# Side-chain replacements in a minibinder against an Fe-S oxidoreductase

The target is an Fe-S oxidoreductase, possibly a single domain of it, from unclassified Planctomycetota.

Target sequence: MAGRRSQEDYRREPPWYEDGLRFTCTQCCQCCTGPPGYVWLSSGELGRIARFFGLSPAAFARQYCREVGRRVSLKEQTNGDCVLLTPAGCGVYPVRPAQCRTFPFWRDNIRSRQSWEAAAERCPGIGRGRLYAWQEIERIAAERWYT

Starting binder sequence: NVDLDGLPEDEYLEEALRQLIEAYVRQVKLRGLDPDEAFKVFLKEFLALARPAKVYQVFSAEDVERRYREAVRRILA

Computed backbone of the complex, before any changes:
């Protein structure tokens, strides 16, 4: 039996973003605003942000986080904005969670051209800046942030 | 950027401030903001965060301004 890959394997369609996608973070912070959602923190990420604040992990969690089942998320302000958003941008930008660092290259955003265009409505940096090759996009999208 | 996780405390605070300022100055460049007006916004928010965040507590406004202007020279040059 030939052990070579099937015709289906090497004929697999390239991703719709095979030519790459442009992005640069303008720190517009639109991803930090709008309808309530979760910004998940691993214990390691929580610890890194706590250190940035000079707080113990427990003190940081008490002040800035909420428990959701077995997970921990950042709190939101009453208007739905991330608790760490300031008029100068994200207050913890150097140590921002992986969820925020990997945006916009999440599976949900790159699933289709339509999903990508929807993300672009909230993020002026999409379509600008350097070109990310599709392989680089896949590596970023494969990064698991919490769970 | 330097990985903050491995730095001793004295190097950590300096590098954390550098990265925070650099990120902001790149925004200033990208958005075409006036660096002097943008500094006023940054400093106001920096001082407002000083109470809860240790990196904001150990640096004076003068320390912040000096580092900000150096980043402007480097990035907007």
């Amino acid at each position: 039996m030939a052990g070579r890959r099937s015709q289906e394997d090497y004929r697999r369609e390239p991703p719709w973003y095979e030519d790459g996608l442009r992005f640069t973070c303008t720190q517009c912070c639109q991803c930090c605003t709008g309808p309530p959602g979760y910004v998940w923190l691993s214990s390691g990420e929580l610890g890194r942000i706590a250190r940035f604040f000079g707080l113990s992990p427990a003190a940081f969690a008490r002040q800035y986080c909420r428990e959701v089942g077995r997970r921990v998320s950042l709190k939101e302000q009453t208007n739905g904005d991330c608790v760490l958003l300031t008029p100068a941008g994200c207050g913890v930008y150097p140590v921002r969670p992986a969820q925020c660092r990997t945006f916009p290259f999440w599976r949900d955003n790159i699933r289709s051209r339509q999903s990508w265009e929807a993300a672009a409505e909230r993020c002026p940096g999409i379509g600008r800046g350097r070109l990310y090759a599709w392989q680089e996009i896949e590596r970023i999208a494969a990064e698991r942030w919490y769970t | 950027n330097v990985d903050l996780d491995g730095l001793p405390e004295d190097e950590y605070l300096e590098e954390a401030l550098r990265q925070l300022i650099e990120a902001y100055v790149r925004q200033v460049k990208l958005r075409g903001l006036d660096p002097d007006e943008a500094f006023k916004v940054f400093l106001k928010e920096f001082l407002a965060l000083a109470r809860p965040a240790k990196v904001y507590q150990v640096f004076s406004a003068e320390d912040v301004e000096r580092r900000y202007r150096e980043a402007v020279r480097r990035i907007l040059a």

Every structure and effect reported here comes from computational prediction, not from measurement.

## Helix 1 and the N-terminal loop

The first design, L13Q with Q27R in binder helix 1, gives a predicted gain. Position 13 has no lasting target contact as either residue. The binder's Gln27 only packs against the target's Gln27, whereas the longer Arg27, a good hydrogen-bond donor, also bonds to that residue's backbone. Binder Arg31 additionally meets target Cys28. The new bond plausibly contributes, although neither replacement is tested alone. This design becomes the parent sequence.

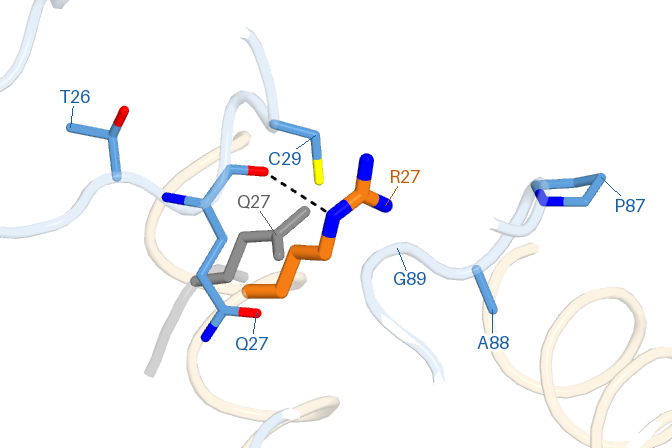
Q27R near target Thr26, Gln27, Cys29 and Ala88, with the old side chain gray, the new one orange and target residues blue. Throughout, dashed lines are the polar contacts of just the one model drawn; the text counts only contacts that most of the models share.

L4E with Y24W is strongly disfavored by the calculation. In the parent sequence, Leu4 in the N-terminal loop makes a backbone hydrogen bond to target Arg51, and Tyr24 in helix 1 rests on target Ala88. The variant has no reliable pose, so the added charge and added bulk cannot be judged separately.

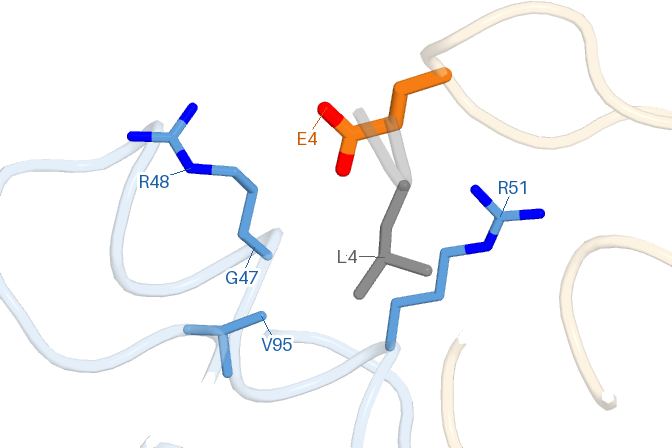
L4E, overlaid on the earlier pose, with target Arg48, Arg51 and Val95.

A23S and L30Y, both in helix 1, leave the modelled interaction about the same. Ser23 stays against target Tyr93 but lacks the backbone hydrogen bond from Ala23 to target Gln27. Tyr30 packs on target Thr26 as leucine does, suggesting room for a ring. The parent sequence is retained.

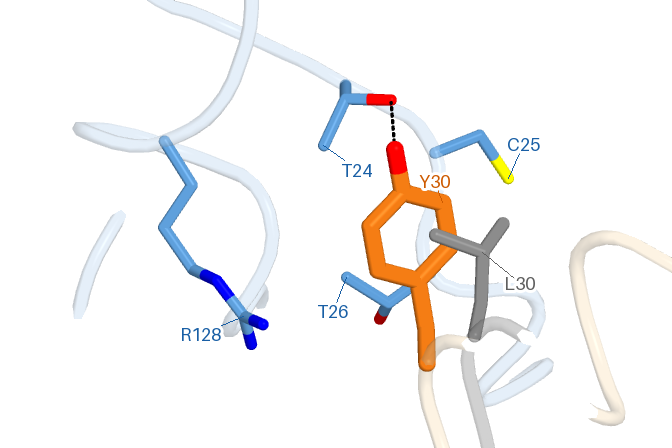
L30Y with target Thr24, Cys25, Thr26 and Arg128.

Combining D5E and L7D in the N-terminal loop produces a large predicted loss. Asp5 normally forms a salt bridge with target Arg48, and Leu7 makes a backbone hydrogen bond to target Arg51. An extra acid might seem suited to these arginines, yet no dependable pose emerges.

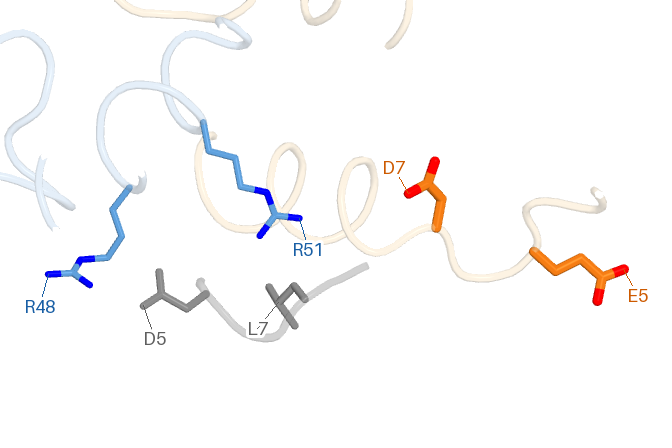
D5E and L7D, overlaid on the earlier pose, with target Arg48 and Arg51.

With Y12P and L20F in helix 1, the design is expected to be a much weaker binder. The parent's Tyr12 packs against target Arg51 and Phe52 and hydrogen-bonds to the Phe52 backbone, while Leu20 touches target Phe52 and Pro94. The variant cannot be placed with confidence. Proline removes both ring and hydroxyl and tends to disrupt helices, a likely cause, though Phe20 may contribute.

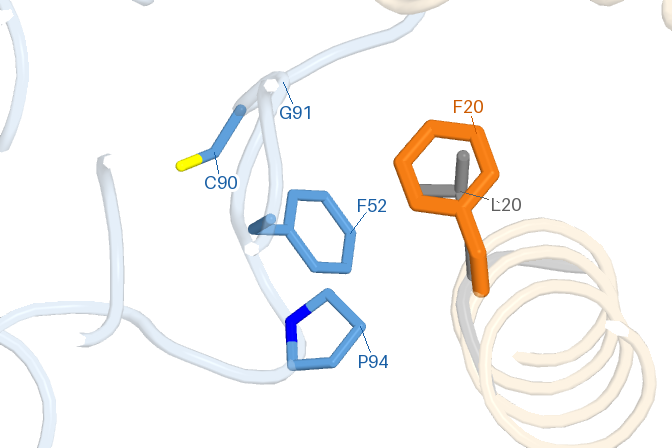
L20F, overlaid on the earlier pose, with target Phe52, Cys90, Gly91 and Pro94.

The predicted effect of L20M with L30F, in the same helix, is neutral. Flexible Met20 keeps target Pro94 and trades Phe52 for Gly91 and Tyr93. Phe30 reaches target Arg128 as well as Thr26. Binder Arg26 gains hydrogen bonds to target Thr24 and Cys25, but contacts from binder Tyr12, Ala23 and Arg31 are lost, perhaps offsetting the gains. Neither replacement is kept.

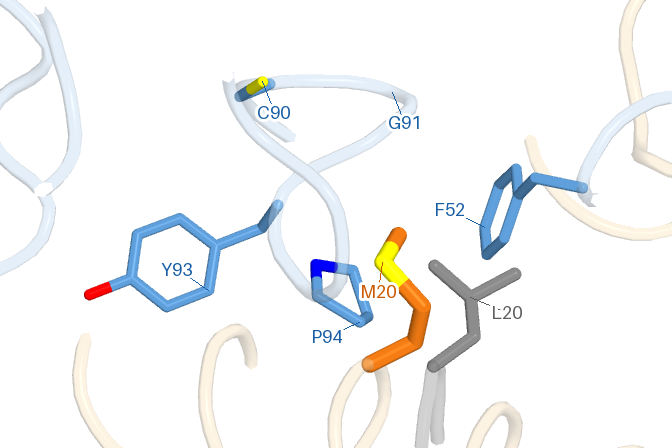
L20M with target Phe52, Gly91, Tyr93 and Pro94.

## The loops and neighboring helix positions

L4V with L49E makes the modelled interaction much weaker. Val4 lacks the backbone hydrogen bond from Leu4 to target Arg51. Leu49, in the loop between helices 2 and 3, packs on target Phe53 and Gly91, whereas Glu49 only grazes Thr86. A charge probably suits that nonpolar patch poorly. Binder Leu7 and Tyr12 also lose their hydrogen bonds, so the disturbance extends beyond the replaced residues.

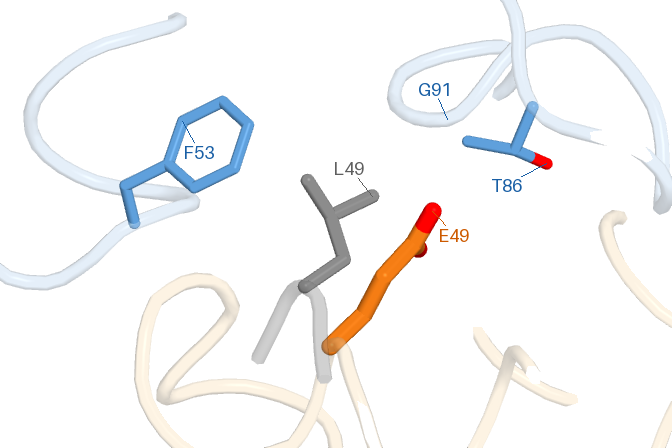
L49E with target Phe53, Thr86 and Gly91.

The calculation is indifferent to P8D with K54T, and the parent sequence stands. Loop position 8 only brushes target Arg51 as either residue. Lys54 in helix 3 has no persistent contact, and Thr54 scarcely reaches target Phe53 and Gly54, consistent with both positions being peripheral.

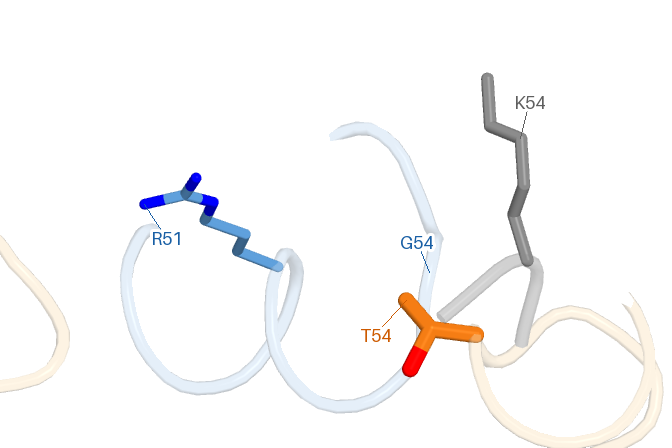
K54T with target Arg51 and Gly54.

For A23I with K54Y, the predicted effect is negative. Ile23 preserves alanine's contacts with target Gln27 and Tyr93, and Tyr54 adds packing on target Gly54. Binder Arg27 gains a hydrogen bond to the target Pro87 backbone, while Leu49 leaves target Gly91. These contacts do not clearly explain the loss.

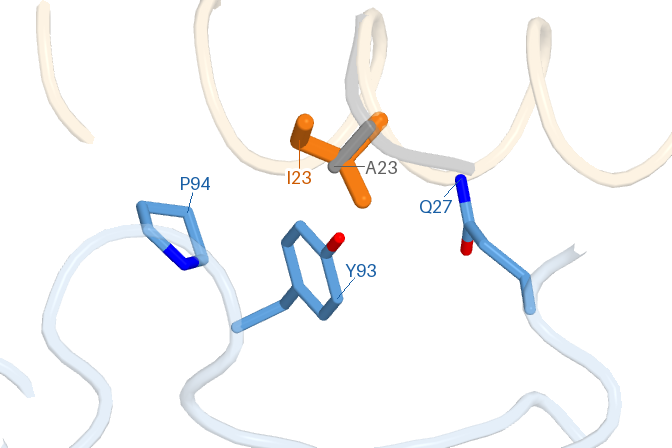
A23I with target Gln27, Tyr93 and Pro94.

L4R with Y12L brings a large predicted loss. No trustworthy pose remains to compare with the parent's contacts at target Arg51 and Phe52. Leucine cannot supply the side-chain hydrogen bond of Tyr12, and Arg4 would put positive charge near target arginines. Either could be responsible.

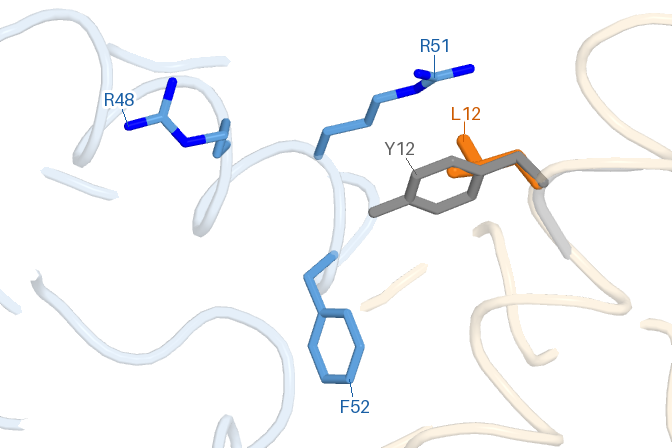
Y12L, overlaid on the earlier pose, with target Arg48, Arg51 and Phe52.

The calculation also strongly disfavors R31M with L49Y. These replace the helix 1 residue touching target Cys28 and the loop residue touching target Phe53 and Gly91, and the resulting pose is uncertain. Together with the L49E design, this hints that leucine fits position 49 better than a charged or bulkier polar residue, though neither design isolates it.

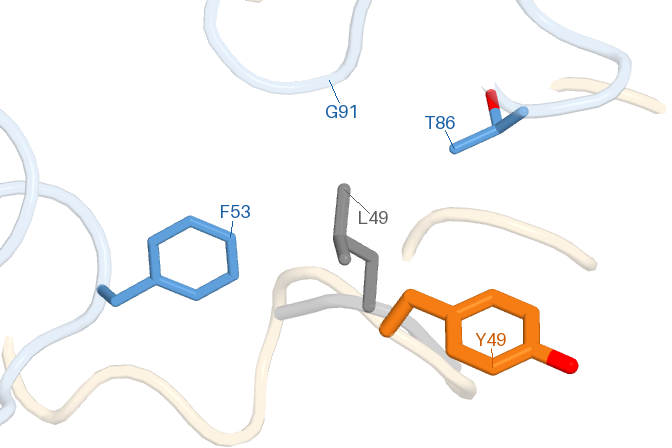
L49Y, overlaid on the earlier pose, with target Phe53, Thr86 and Gly91.

D5E with K54M yields no appreciable predicted change and is not adopted. Glu5 preserves the packing and salt bridge with target Arg48 and adds a backbone hydrogen bond to target Arg51. Met54, like lysine, makes no stable contact. Either acid thus appears acceptable at position 5, which points to L7D as the likelier problem in the earlier pairing.

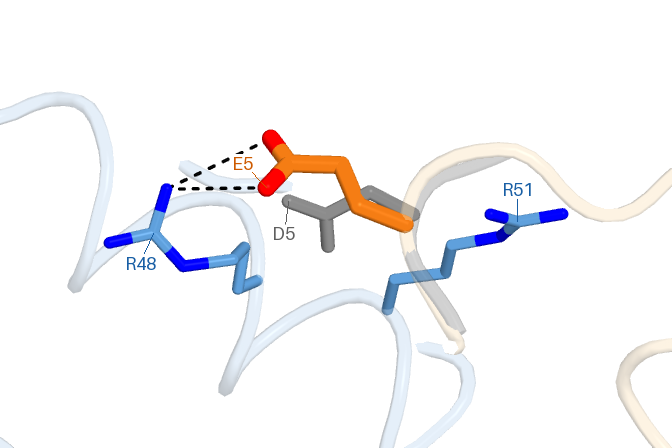
D5E with target Arg48 and Arg51.

## Contacts from helices 1, 2 and 3

The design carrying Y12F and E45A is expected to be a weaker binder. Phe12 still packs on target Arg51 and Phe52, but without a hydroxyl it cannot bond to the Phe52 backbone. In helix 2, Glu45 lies against target Thr86, Pro87 and Ala88, which the shorter alanine hardly reaches. Either loss could matter.

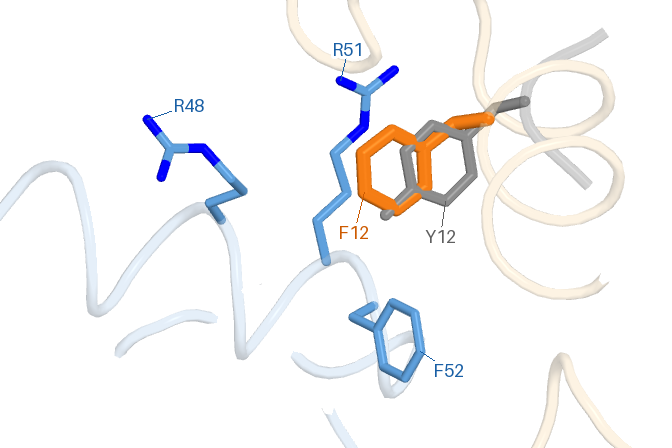
Y12F with target Arg48, Arg51 and Phe52.

When E45A is paired with L7S, the modelled interaction gets far weaker. No reliable pose is found in place of the parent's contacts from Leu7 to target Arg51 and from Glu45 to the target's Thr86–Ala88 loop. Leu7 bonds through its backbone, so any role for its side chain may be indirect, perhaps in shaping the binder's loop.

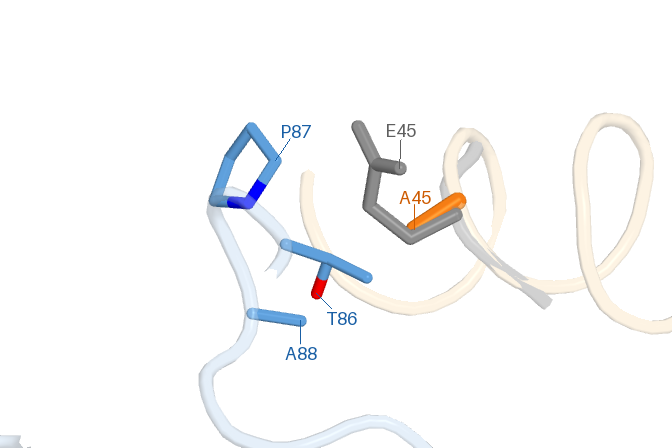
E45A, overlaid on the earlier pose, with target Thr86, Pro87 and Ala88.

E45A with Y56P has an essentially neutral predicted effect, leaving the parent sequence in place. Ala45 packs only on target Thr86, and Pro56 in helix 3 gives up tyrosine's marginal contact with target Phe52. Since E45A is tolerated here, Y12F and L7S are the likelier causes of the two preceding losses.

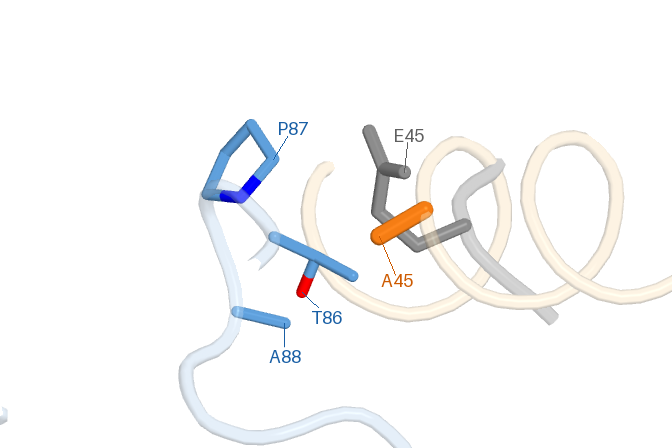
E45A with target Thr86, Pro87 and Ala88.

R51V with P52G, in binder helix 3, is favored by the calculation. Neither original residue holds a target contact. Val51 packs on target Phe53, a good nonpolar match, and the two form a backbone-to-backbone hydrogen bond. Gly52 makes no lasting contact, but exchanging rigid proline for glycine may let the chain settle into this arrangement. Binder Leu4, Ala23 and Phe46 also gain packing on target Phe52, Pro94 and Thr86, respectively. The pair is carried forward as the new parent sequence.

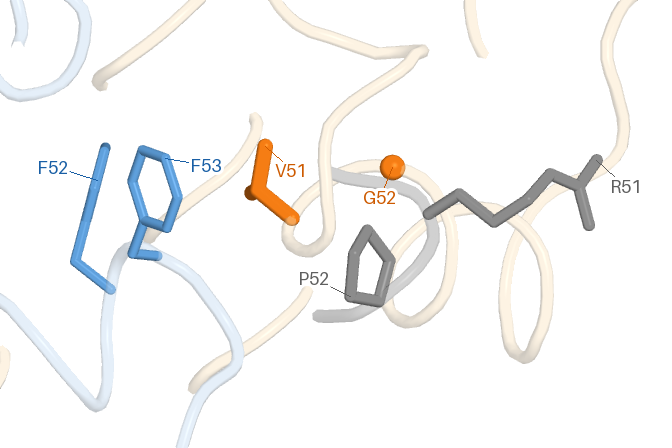
R51V and P52G, with the old binder overlaid on the new pose, beside target Phe52 and Phe53.

On this parent, P8S with Y12F has a strongly negative predicted effect. Ser8 makes a backbone hydrogen bond to target Arg51, which proline only skims, but Phe12 again lacks the bond to the target Phe52 backbone. Binder Leu4, Ala23 and Arg27 lose packing too. The new bond evidently does not compensate.

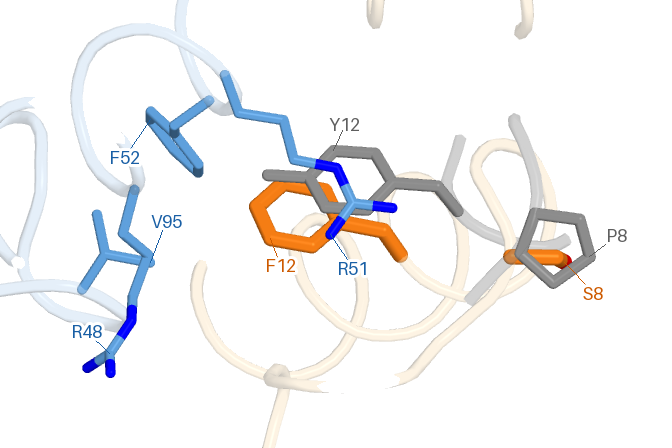
Y12F and P8S with target Arg48, Arg51, Phe52 and Val95.

Y12F with Y24S likewise gives a large predicted loss. Phe12 keeps its packing without the hydrogen bond, and the small Ser24 no longer reaches target Ala88. Every design containing Y12F is disfavored, which implicates the tyrosine hydroxyl, although that replacement is never tested alone.

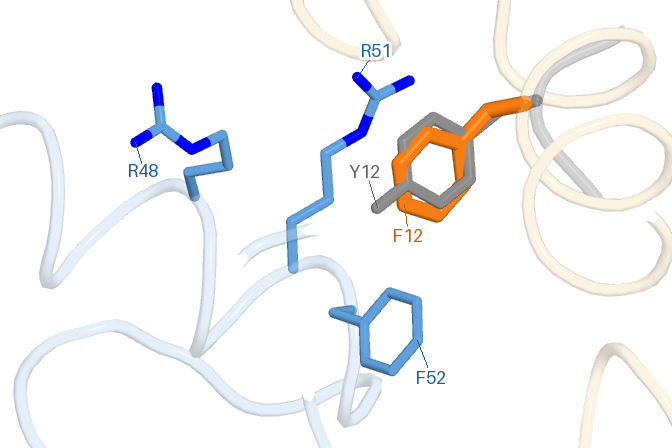
Y12F with target Arg48, Arg51 and Phe52.

## The resulting interface

The best design carries L13Q, Q27R, R51V and P52G. It has a confidently modelled interface and is expected to be a much stronger binder than the starting sequence.

Final binder sequence: NVDLDGLPEDEYQEEALRQLIEAYVRRVKLRGLDPDEAFKVFLKEFLALAVGAKVYQVFSAEDVERRYREAVRRILA

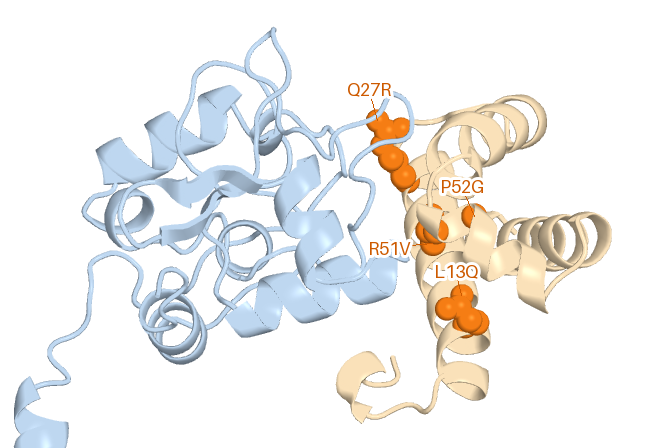
The final complex, with the target pale blue, the binder pale orange and side chains that differ from the start as orange spheres.

Around target Arg48, Arg51 and Phe52, the predictions favor tyrosine at binder position 12, an acid at position 5, and leucines at 4 and 7. The binder's Glu9 salt bridge to target Arg51 also persists, though it is untested. Toward the target's loops, they favor arginine at 27 to bond with the Gln27 backbone, and retention of Tyr24 against Ala88. At target Phe53, they favor nonpolar packing and backbone pairing from binder Val51, followed by Gly52.

Binder positions 30, 45 and 54 appear more permissive. The calculations argue against removing the Tyr12 hydroxyl, putting small polar or acidic residues at 7, or replacing Leu4, Tyr24 or Leu49 with the residues tried. Because all replacements come in pairs, these single-position preferences remain inferences.